Substitutions in a minibinder against a DUF2019 domain-containing protein

The target is a DUF2019 domain-containing protein from Thermogutta sp.

Target sequence: MEINDLEKLVQDYRTAALQTGLWNDAENANQAHDRLHKLYKILRTTPEGQEAISRLMADSDPYVRLWAASHSLFWKPDDARKVLEQIAACGGLLGFDAEMVLKEFDAGRLTFDY

Starting binder sequence: SEEEKLQLAILAQKYKLIQMNGGDISEEELEARAREAAEEYLRAAAEEVQGILDANAELPEEELAEVKKQTEEAVISNLEAGRNPYLAYLQQ

The two are predicted to dock like this:
Amino acid sequence: MEINDLEKLVQDYRTAALQTGLWNDAENANQAHDRLHKLYKILRTTPEGQEAISRLMADSDPYVRLWAASHSLFWKPDDARKVLEQIAACGGLLGFDAEMVLKEFDAGRLTFDY
Amino acid sequence: SEEEKLQLAILAQKYKLIQMNGGDISEEELEARAREAAEEYLRAAAEEVQGILDANAELPEEELAEVKKQTEEAVISNLEAGRNPYLAYLQQ
């Protein structure tokens, strides 16, 4: 994968993840979920795509961190768990999402394969 | 109504669970887990609404009531939008 293609996909991933957190614009957030999932399915197929997602666990936006950690559970579980636990401790809807991901992962049910 | 809100939340959580677990979950298991998640979601949404009110506590009572109403309407709108991907998934 060329570097410019990877950078575009990662930027699109970050933008989509950020947009899932715009809950008072629900239709755009729903479309962002669809785009994010498609981009994740592409990026997860290569080590450079996986690492690009994992670097986003340090992002300034909490929804970007939520999704990057949720996806990175499959290749960096220890680091991803710490991020999700920090988000869960904040409570609210964001904390609910983080707790739900951890619960499904710990039960062995998390795949993101739809 | 509260029941309508719960049913919307259940449908939205069904899609979220399919997204997380893939399509192999049985309808019976999906319904049970989506209901549990929906009840938890609605409690978390209520916490979010209260947090917004707390952050705006200096506003006059009438303005706080409007903030609460707008926030609660946004939760409903978000649940309705979450239902739509599940309905599309069922058609495939």
């Amino acid at each position: 994968m060329e570097i410019n293609d990877l950078e575009k996909l990662v930027q699109d991933y970050r933008t989509a993840a950020l947009q899932t957190g715009l809950w008072n614009d629900a239709e755009n957030a729903n479309q962002a979920h669809d785009r994010l999932h498609k981009l994740y399915k592409i990026l997860r197929t290569t080590p450079e795509g996986q690492e690009a997602i994992s670097r986003l666990m340090a992002d300034s936006d909490p929804y970007v961190r939520l999704w990057a950690a949720s996806h990175s559970l499959f290749w960096k579980p220890d680091d991803a768990r710490k991020v999700l636990e920090q988000i869960a401790a904040c409570g609210g809807l964001l904390g609910f999402d983080a707790e739900m991901v951890l619960k499904e992962f710990d039960a062995g049910r998390l795949t993101f394969d739809y | 109504s509260e029941e309508e809100k719960l049913q919307l939340a259940i449908l939205a959580q069904k899609y979220k669970l399919i997204q997380m677990n893939g399509g192999d979950i049985s309808e019976e298991e999906l319904e049970a887990r989506a209901r549990e998640a929906a009840e938890e979601y609605l409690r978390a949404a209520a916490e979010e609404v209260q947090g917004i009110l707390d952050a705006n506590a200096e506003l006059p009572e009438e303005e706080l009531a409007e903030v609460k109403k707008q926030t609660e309407e946004a939760v409903i709108s978000n649940l309705e939008a979450g239902r739509n991907p599940y309905l599309a998934y069922l058609q495939q």

All structures and binding effects described here are computed predictions, and none has been measured.

1. The first variant changes the binder's Gln7 to Glu and Tyr41 to Phe, and it ranks worse than the starting design. Position 7, in helix 1, has no steady contact with the target in either form. In helix 2, Phe41 lies against the target's Leu93 and Phe96 just as tyrosine does, so the contacts do not explain the decline. The starting design remains the baseline, the best design so far, which is replaced only when a variant outranks it.

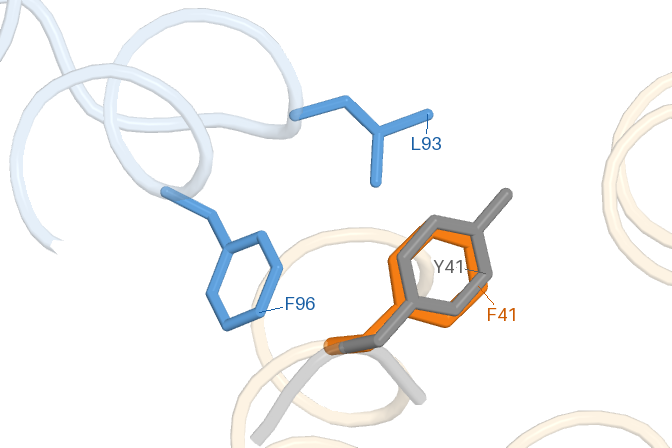
Tyr41 to Phe beside the target's Leu93 and Phe96, with the old side chain gray, the new one orange and target residues blue. These views use one predicted model apiece and draw its polar contacts as dashes; some don't hold up in repeat predictions, and the text doesn't count them.

2. With Asn21 to Thr and Tyr41 to Leu, the modelled interface deteriorates sharply, and the binder has no reliable placement. Asn21, at the end of helix 1, ordinarily hydrogen-bonds to the target's Glu104 and rests against its Arg109. Threonine has a shorter polar reach, and leucine lacks the broad ring of Tyr41. Either difference could be responsible.

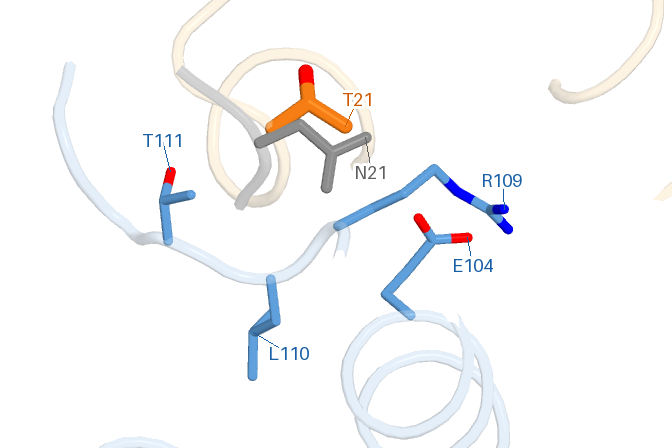
Asn21 to Thr near the target's Glu104, Arg109, Leu110 and Thr111.

3. Changing Tyr15 to Gln and Met20 to Gly, both in helix 1, is strongly disfavored by the calculation, which finds no convincing pose. In the baseline, Tyr15 touches the target's Tyr114. Met20 nestles among the target's Met100, Val101, Glu104, Leu110 and Phe112, while its backbone hydrogen-bonds to Thr111 and Phe112. Glycine would empty this largely nonpolar site and loosen the backbone, a plausible cause that cannot be separated from the change at position 15.

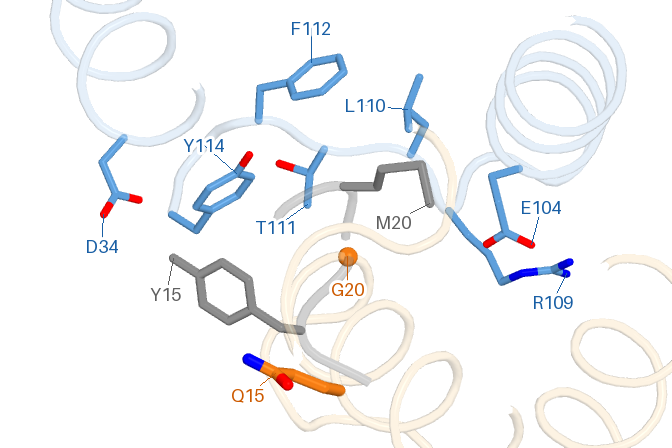
Met20 to Gly and Tyr15 to Gln, with target residues including Glu104, Leu110, Phe112 and Tyr114.

4. Gly22 to Ser together with Glu40 to Gln ranks far worse and leaves the pose uncertain. Gly22, in the loop after helix 1, makes a backbone hydrogen bond to the target's Thr111, and Glu40, in helix 2, leans on the target's Phe96. Serine may restrict a turn that glycine makes easily, while glutamine removes a negative charge. Their effects are not separable here.

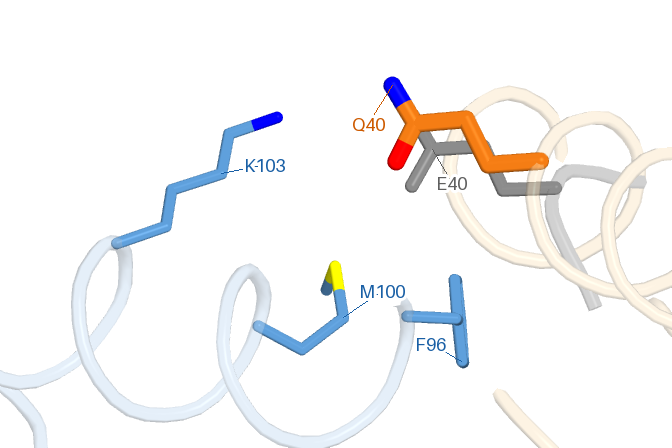
Glu40 to Gln beside the target's Phe96, Met100 and Lys103.

5. Arg33 to Tyr, paired with Tyr41 to Leu, is expected to hurt binding greatly, and no dependable complex emerges. The binder's Arg33, in helix 2, forms a salt bridge with the target's Glu104 and lies against its Arg109 despite their like charges. Tyrosine cannot supply that salt bridge. Leu41 also appears in variant 2, which makes it a suspect, but it is not isolated in either case.

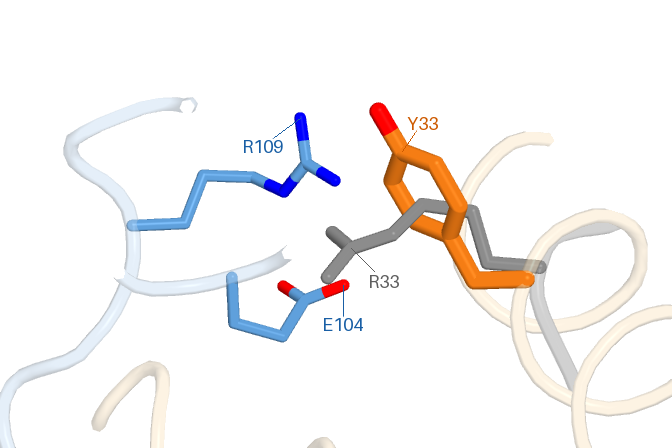
Arg33 to Tyr, laid onto the baseline pose, near the target's Glu104 and Arg109.

6. When Ala74 in helix 3 changes to Arg, the modelled interface improves. Alanine touches the target's Trp23 and Asn24, whereas arginine makes no steady contact in this model. Elsewhere, the binder's Ala37 comes to rest against the target's Met100. The benefit may therefore be indirect, perhaps a small adjustment in how the helices sit. Arg74 is carried into the new baseline.

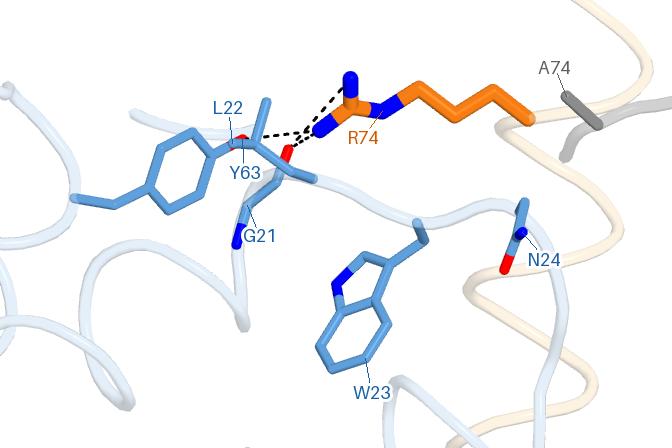
Ala74 to Arg beside the target's Leu22, Trp23, Asn24 and Tyr63.

7. The variant with Gly23 to Ser and Tyr41 to Glu ranks far below the baseline. The binder's loop position 23 has no steady target contact before or after. Glu41 still meets the target's Phe96 but no longer its Leu93, and a carboxylate is probably a poor match for this hydrophobic patch. Met20 also loses backbone hydrogen bonds to the target's Thr111 and Phe112. New contacts from the binder's Gln19 and Ala81 do not compensate, and a contribution from Ser23 cannot be excluded.

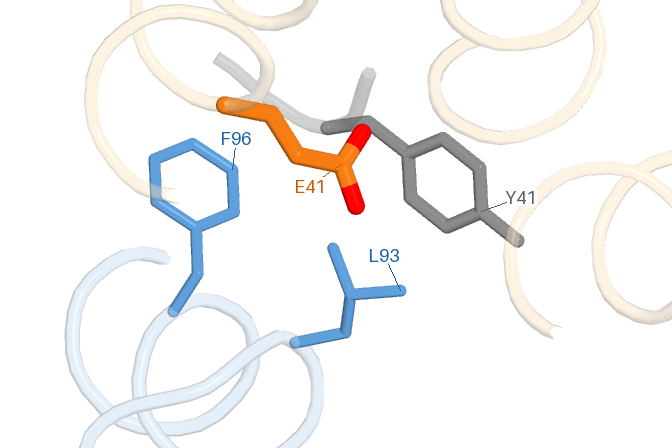
Tyr41 to Glu next to the target's Leu93 and Phe96.

8. Tyr41 to Phe, now made alone, is disfavored by the calculation. The ring still covers the target's Leu93 and Phe96, but the binder's Ala37 loses touch with the target's Met100. This suggests that the tyrosine hydroxyl matters, although it makes no evident hydrogen bond to the target. The same substitution could account for the decline of variant 1.

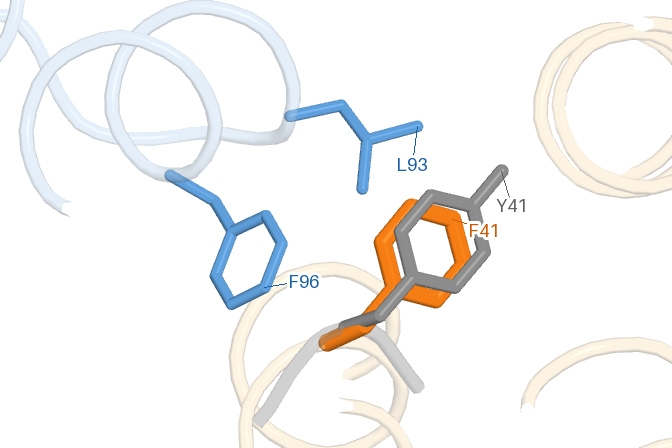
Tyr41 to Phe against the target's Leu93 and Phe96.

9. Glu40 to Ile makes the modelled interface deteriorate markedly. Isoleucine keeps the contact with the target's Phe96, while the contact between the binder's Ala37 and the target's Met100 disappears. A hydrophobic side chain might seem suited to a phenylalanine neighbor, but the target's Lys103 is also nearby. Glutamate may serve better because it offers both a short nonpolar stem and a negative tip.

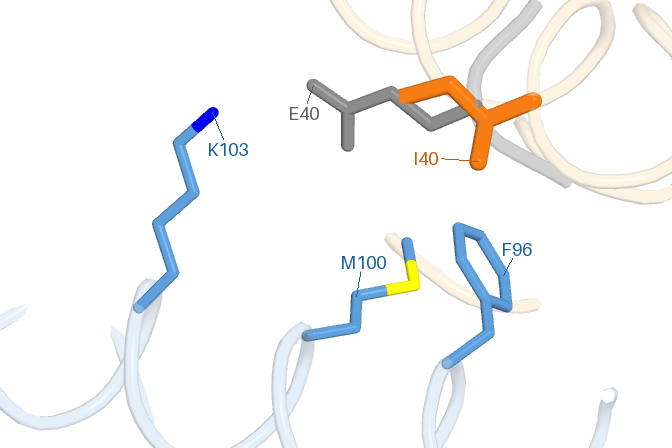
Glu40 to Ile among the target's Phe96, Met100 and Lys103.

10. Substituting Lys16 to Tyr and Met20 to Gln is expected to hurt binding severely, and the binder cannot be placed with confidence. Tyrosine cannot reproduce the salt bridge from Lys16, in helix 1, to the target's Asp97. Glutamine is about as long as methionine but would put a polar amide among the target's Met100, Val101, Leu110 and Phe112. Either mismatch might be enough.

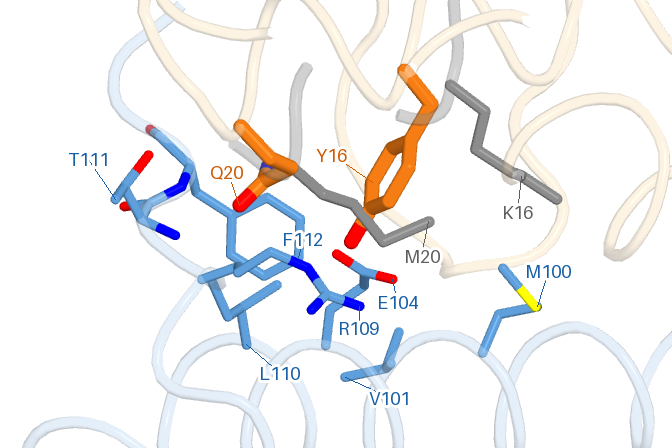
Met20 to Gln and Lys16 to Tyr, laid onto the baseline pose, with target residues including Met100, Val101, Leu110 and Phe112.

11. Lys16 to Pro combined with Glu40 to Arg ranks much worse. The pose shifts, and the salt bridge to the target's Asp97 is gone. Proline may also distort helix 1, where Gln13, Leu17 and Met20 all lose contacts. Arg40 stays against the target's Phe96 and pairs with its Glu99, and the binder's Ala44 and Arg83 find new partners. These gains do not rescue the variant, showing that a new salt bridge need not mean a better design.

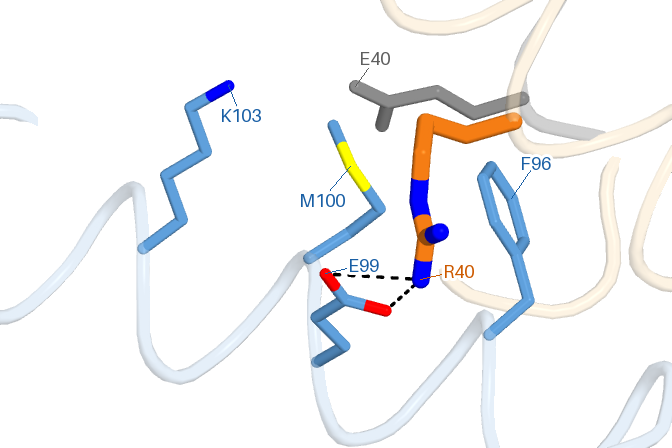
Glu40 to Arg near the target's Phe96, Glu99, Met100 and Lys103.

12. The calculation strongly disfavors Glu48 to Asn. From helix 2, Glu48 lies against the target's Leu93 and hydrogen-bonds to its backbone. Asparagine does neither, probably because it is shorter and uncharged. The binder's Asn78 gains a contact with the target's Trp23, but Leu17 and Ala37 lose theirs with the target's Glu104 and Met100, respectively.

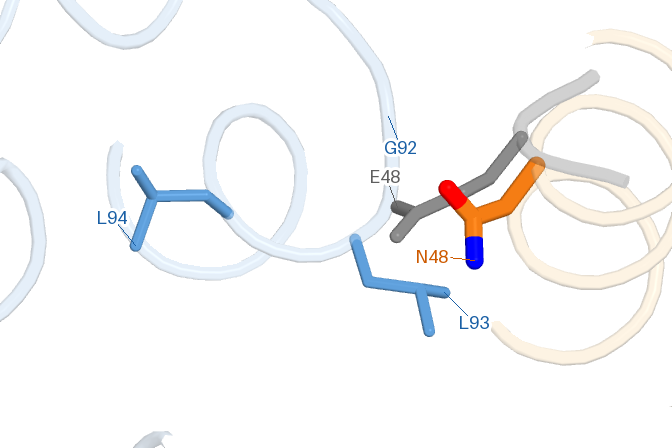
Glu48 to Asn beside the target's Gly92, Leu93 and Leu94.

13. With Gln13 to Trp and Glu80 to Phe, the variant ranks far worse and has no trustworthy pose. Gln13, in helix 1, already touches the target's Phe96, so a bulky indole may crowd the site. Glu80, in helix 3, has no steady target contact, but replacing it exchanges a charge for a hydrophobic ring. Neither substitution can be blamed alone.

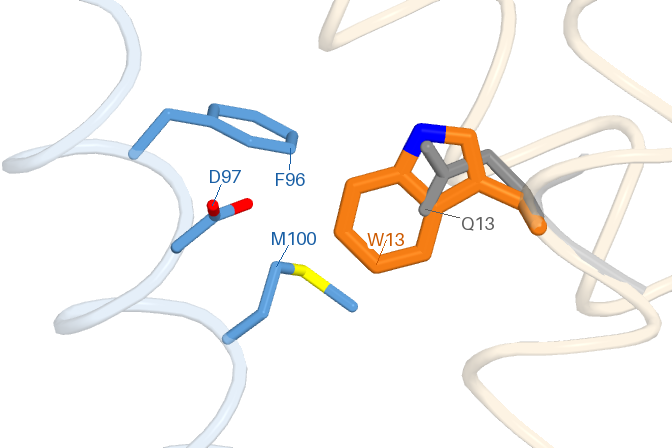
Gln13 to Trp near the target's Phe96, Asp97 and Met100.

14. Ala37 to Leu, in helix 2, is expected to hurt binding. Leucine reaches the target's Phe96 as well as the Met100 that alanine touches, and the binder's Lys16 and Ser77 gain contacts too. However, Leu17 parts from the target's Glu104. The extra bulk may disturb the fit of neighboring helix 1, though the contacts alone give no clear explanation.

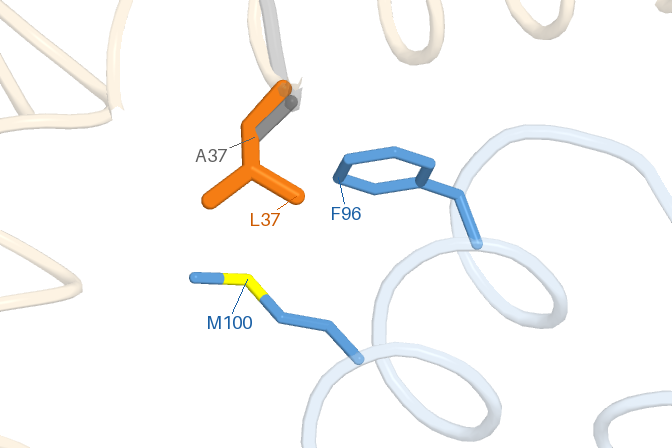
Ala37 to Leu against the target's Phe96 and Met100.

15. On changing Glu80 to Leu, the modelled interface deteriorates substantially. Leucine only grazes the target's Ala26 and Asn30, and the binder's Leu17 and Ala37 lose their contacts with the target's Glu104 and Met100. Glutamate makes no steady contact here, so its value may lie in its charge or in keeping an exposed surface polar. That reading also fits Phe80 in variant 13.

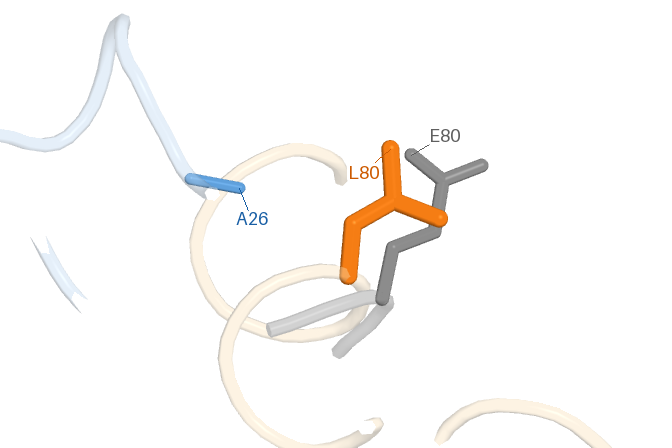
Glu80 to Leu near the target's Ala26.

16. Gln19 to Asn, in helix 1, ranks worse. In the current baseline, Gln19 rests on the target's His33 and hydrogen-bonds to it. Asparagine carries the same amide on a shorter stem and touches the target's Tyr114 instead, which suggests that reach matters. The binder's Lys16 and Ala44 gain contacts, while Ala37 loses its own.

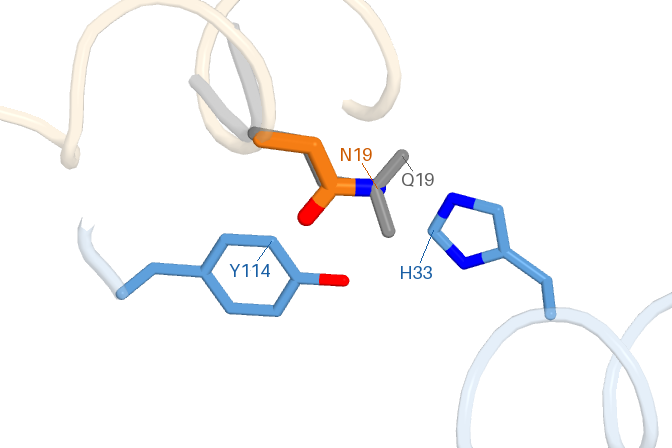
Gln19 to Asn with the target's His33 and Tyr114.

17. Pro85 to Asp, in helix 3, is favored by the calculation. Proline only brushes the target's Asn30, whereas aspartate forms a hydrogen bond with it. A carboxylate is a good acceptor for an asparagine amide, and this pairing probably explains the gain. Asp85 joins Arg74 in the new baseline.

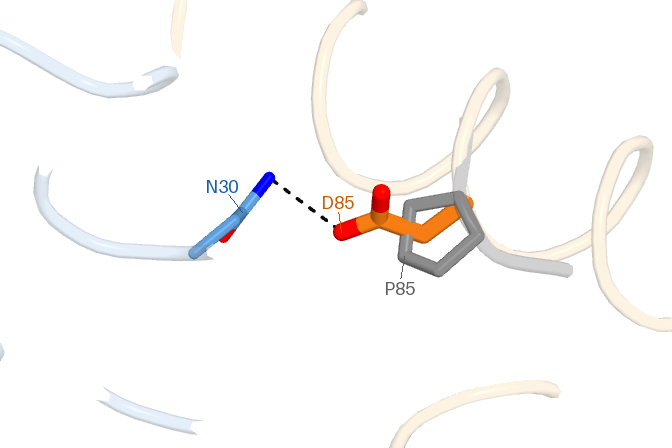
Pro85 to Asp beside the target's Asn30.

18. Tyr15 to Ile, together with the reversion of Arg74 to Ala, ranks better. In the baseline containing Asp85, Arg74 does lie against the target's Trp23 and Asn24, and Tyr15 against its Tyr114. Both replacements touch these partners only lightly, and Gln19 loses its hydrogen bond to the target's His33. The contacts thus do not explain the improvement, and neither substitution can take sole credit. Both are carried forward, so the baseline now holds Ile15, Ala74 and Asp85.

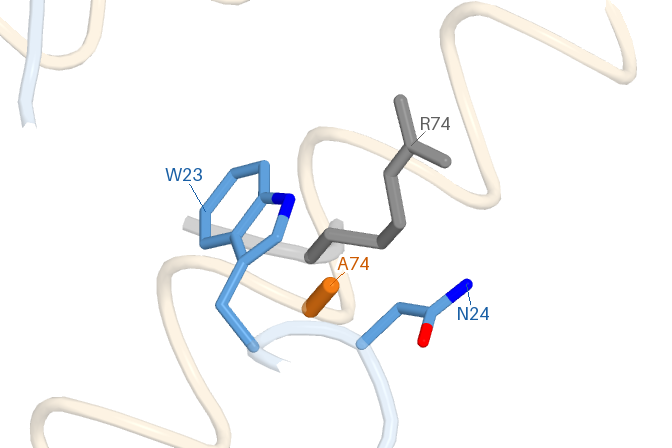
Arg74 to Ala next to the target's Trp23 and Asn24.

19. Ala74 to Phe leaves the ranking essentially unchanged. The ring makes fuller contact with the target's Trp23 and Asn24 than alanine does, and the binder's Ile52 also reaches that tryptophan. The added packing brings no predicted advantage, so the baseline keeps Ala74.

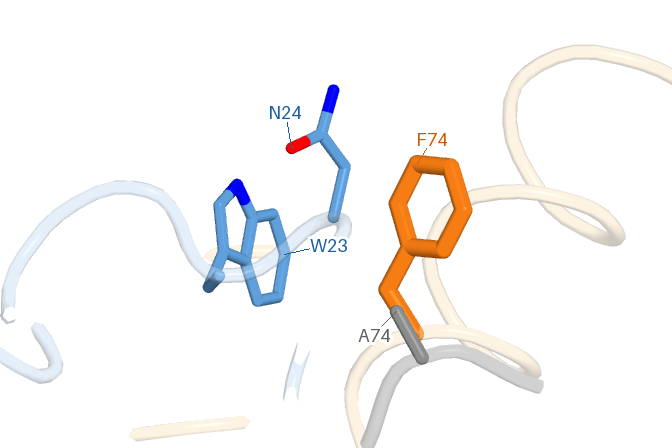
Ala74 to Phe against the target's Trp23 and Asn24.

The best design overall is variant 18, which differs from the start by Tyr15 to Ile and Pro85 to Asp. It ranks far better than the starting design, and its interface is predicted with confidence.

Final binder sequence: SEEEKLQLAILAQKIKLIQMNGGDISEEELEARAREAAEEYLRAAAEEVQGILDANAELPEEELAEVKKQTEEAVISNLEAGRNDYLAYLQQ

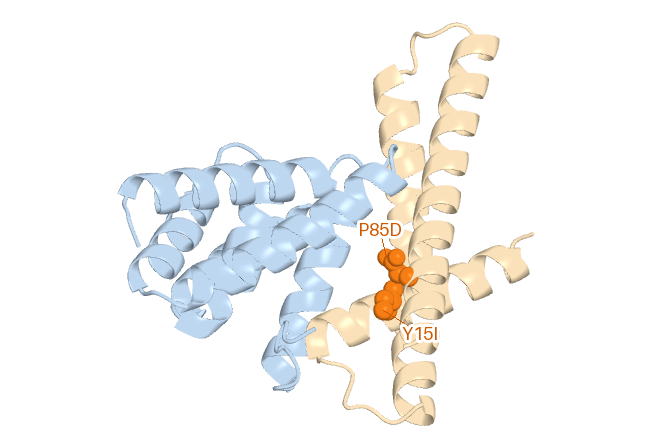
The whole final complex, with the target pale blue, the binder pale orange and the side chains that differ from the start as orange spheres.

The predictions favor a binder that covers the target's helical face from Leu93 to Glu104 and engages the loop that follows. In helix 1, this means a flexible nonpolar Met20 among the target's Met100, Val101, Leu110 and Phe112, with its backbone bonded to that loop. A positive Lys16 meets the target's Asp97, and Arg33 in helix 2 meets its Glu104. These roles are inferred from the modelled contacts, since all three positions change only in paired substitutions.

Single substitutions give firmer support for tyrosine at binder position 41, over the target's Leu93 and Phe96, and for a small alanine at 37. They also favor Glu48, which reaches the backbone of the target's Leu93, and Glu40, which in the final model touches the target's Phe96 and forms a salt bridge with its Lys103. Toward the edges, the calculation prefers the longer amide of Gln19 near the target's His33 and a hydrogen-bond acceptor, Asp85, facing its Asn30. The binder's Thr71, Val75 and Asn78 hold the target's Trp23, while position 74 accommodates side chains of quite different sizes.

The changes to avoid, according to the predictions, are shortening Gln19 or Glu48, enlarging Ala37, replacing Tyr41, and exchanging Glu40 or Glu80 for hydrophobic residues. Added bulk by itself is not rewarded at the positions tried, and the clearest predicted gain comes from giving a polar target side chain a matching partner.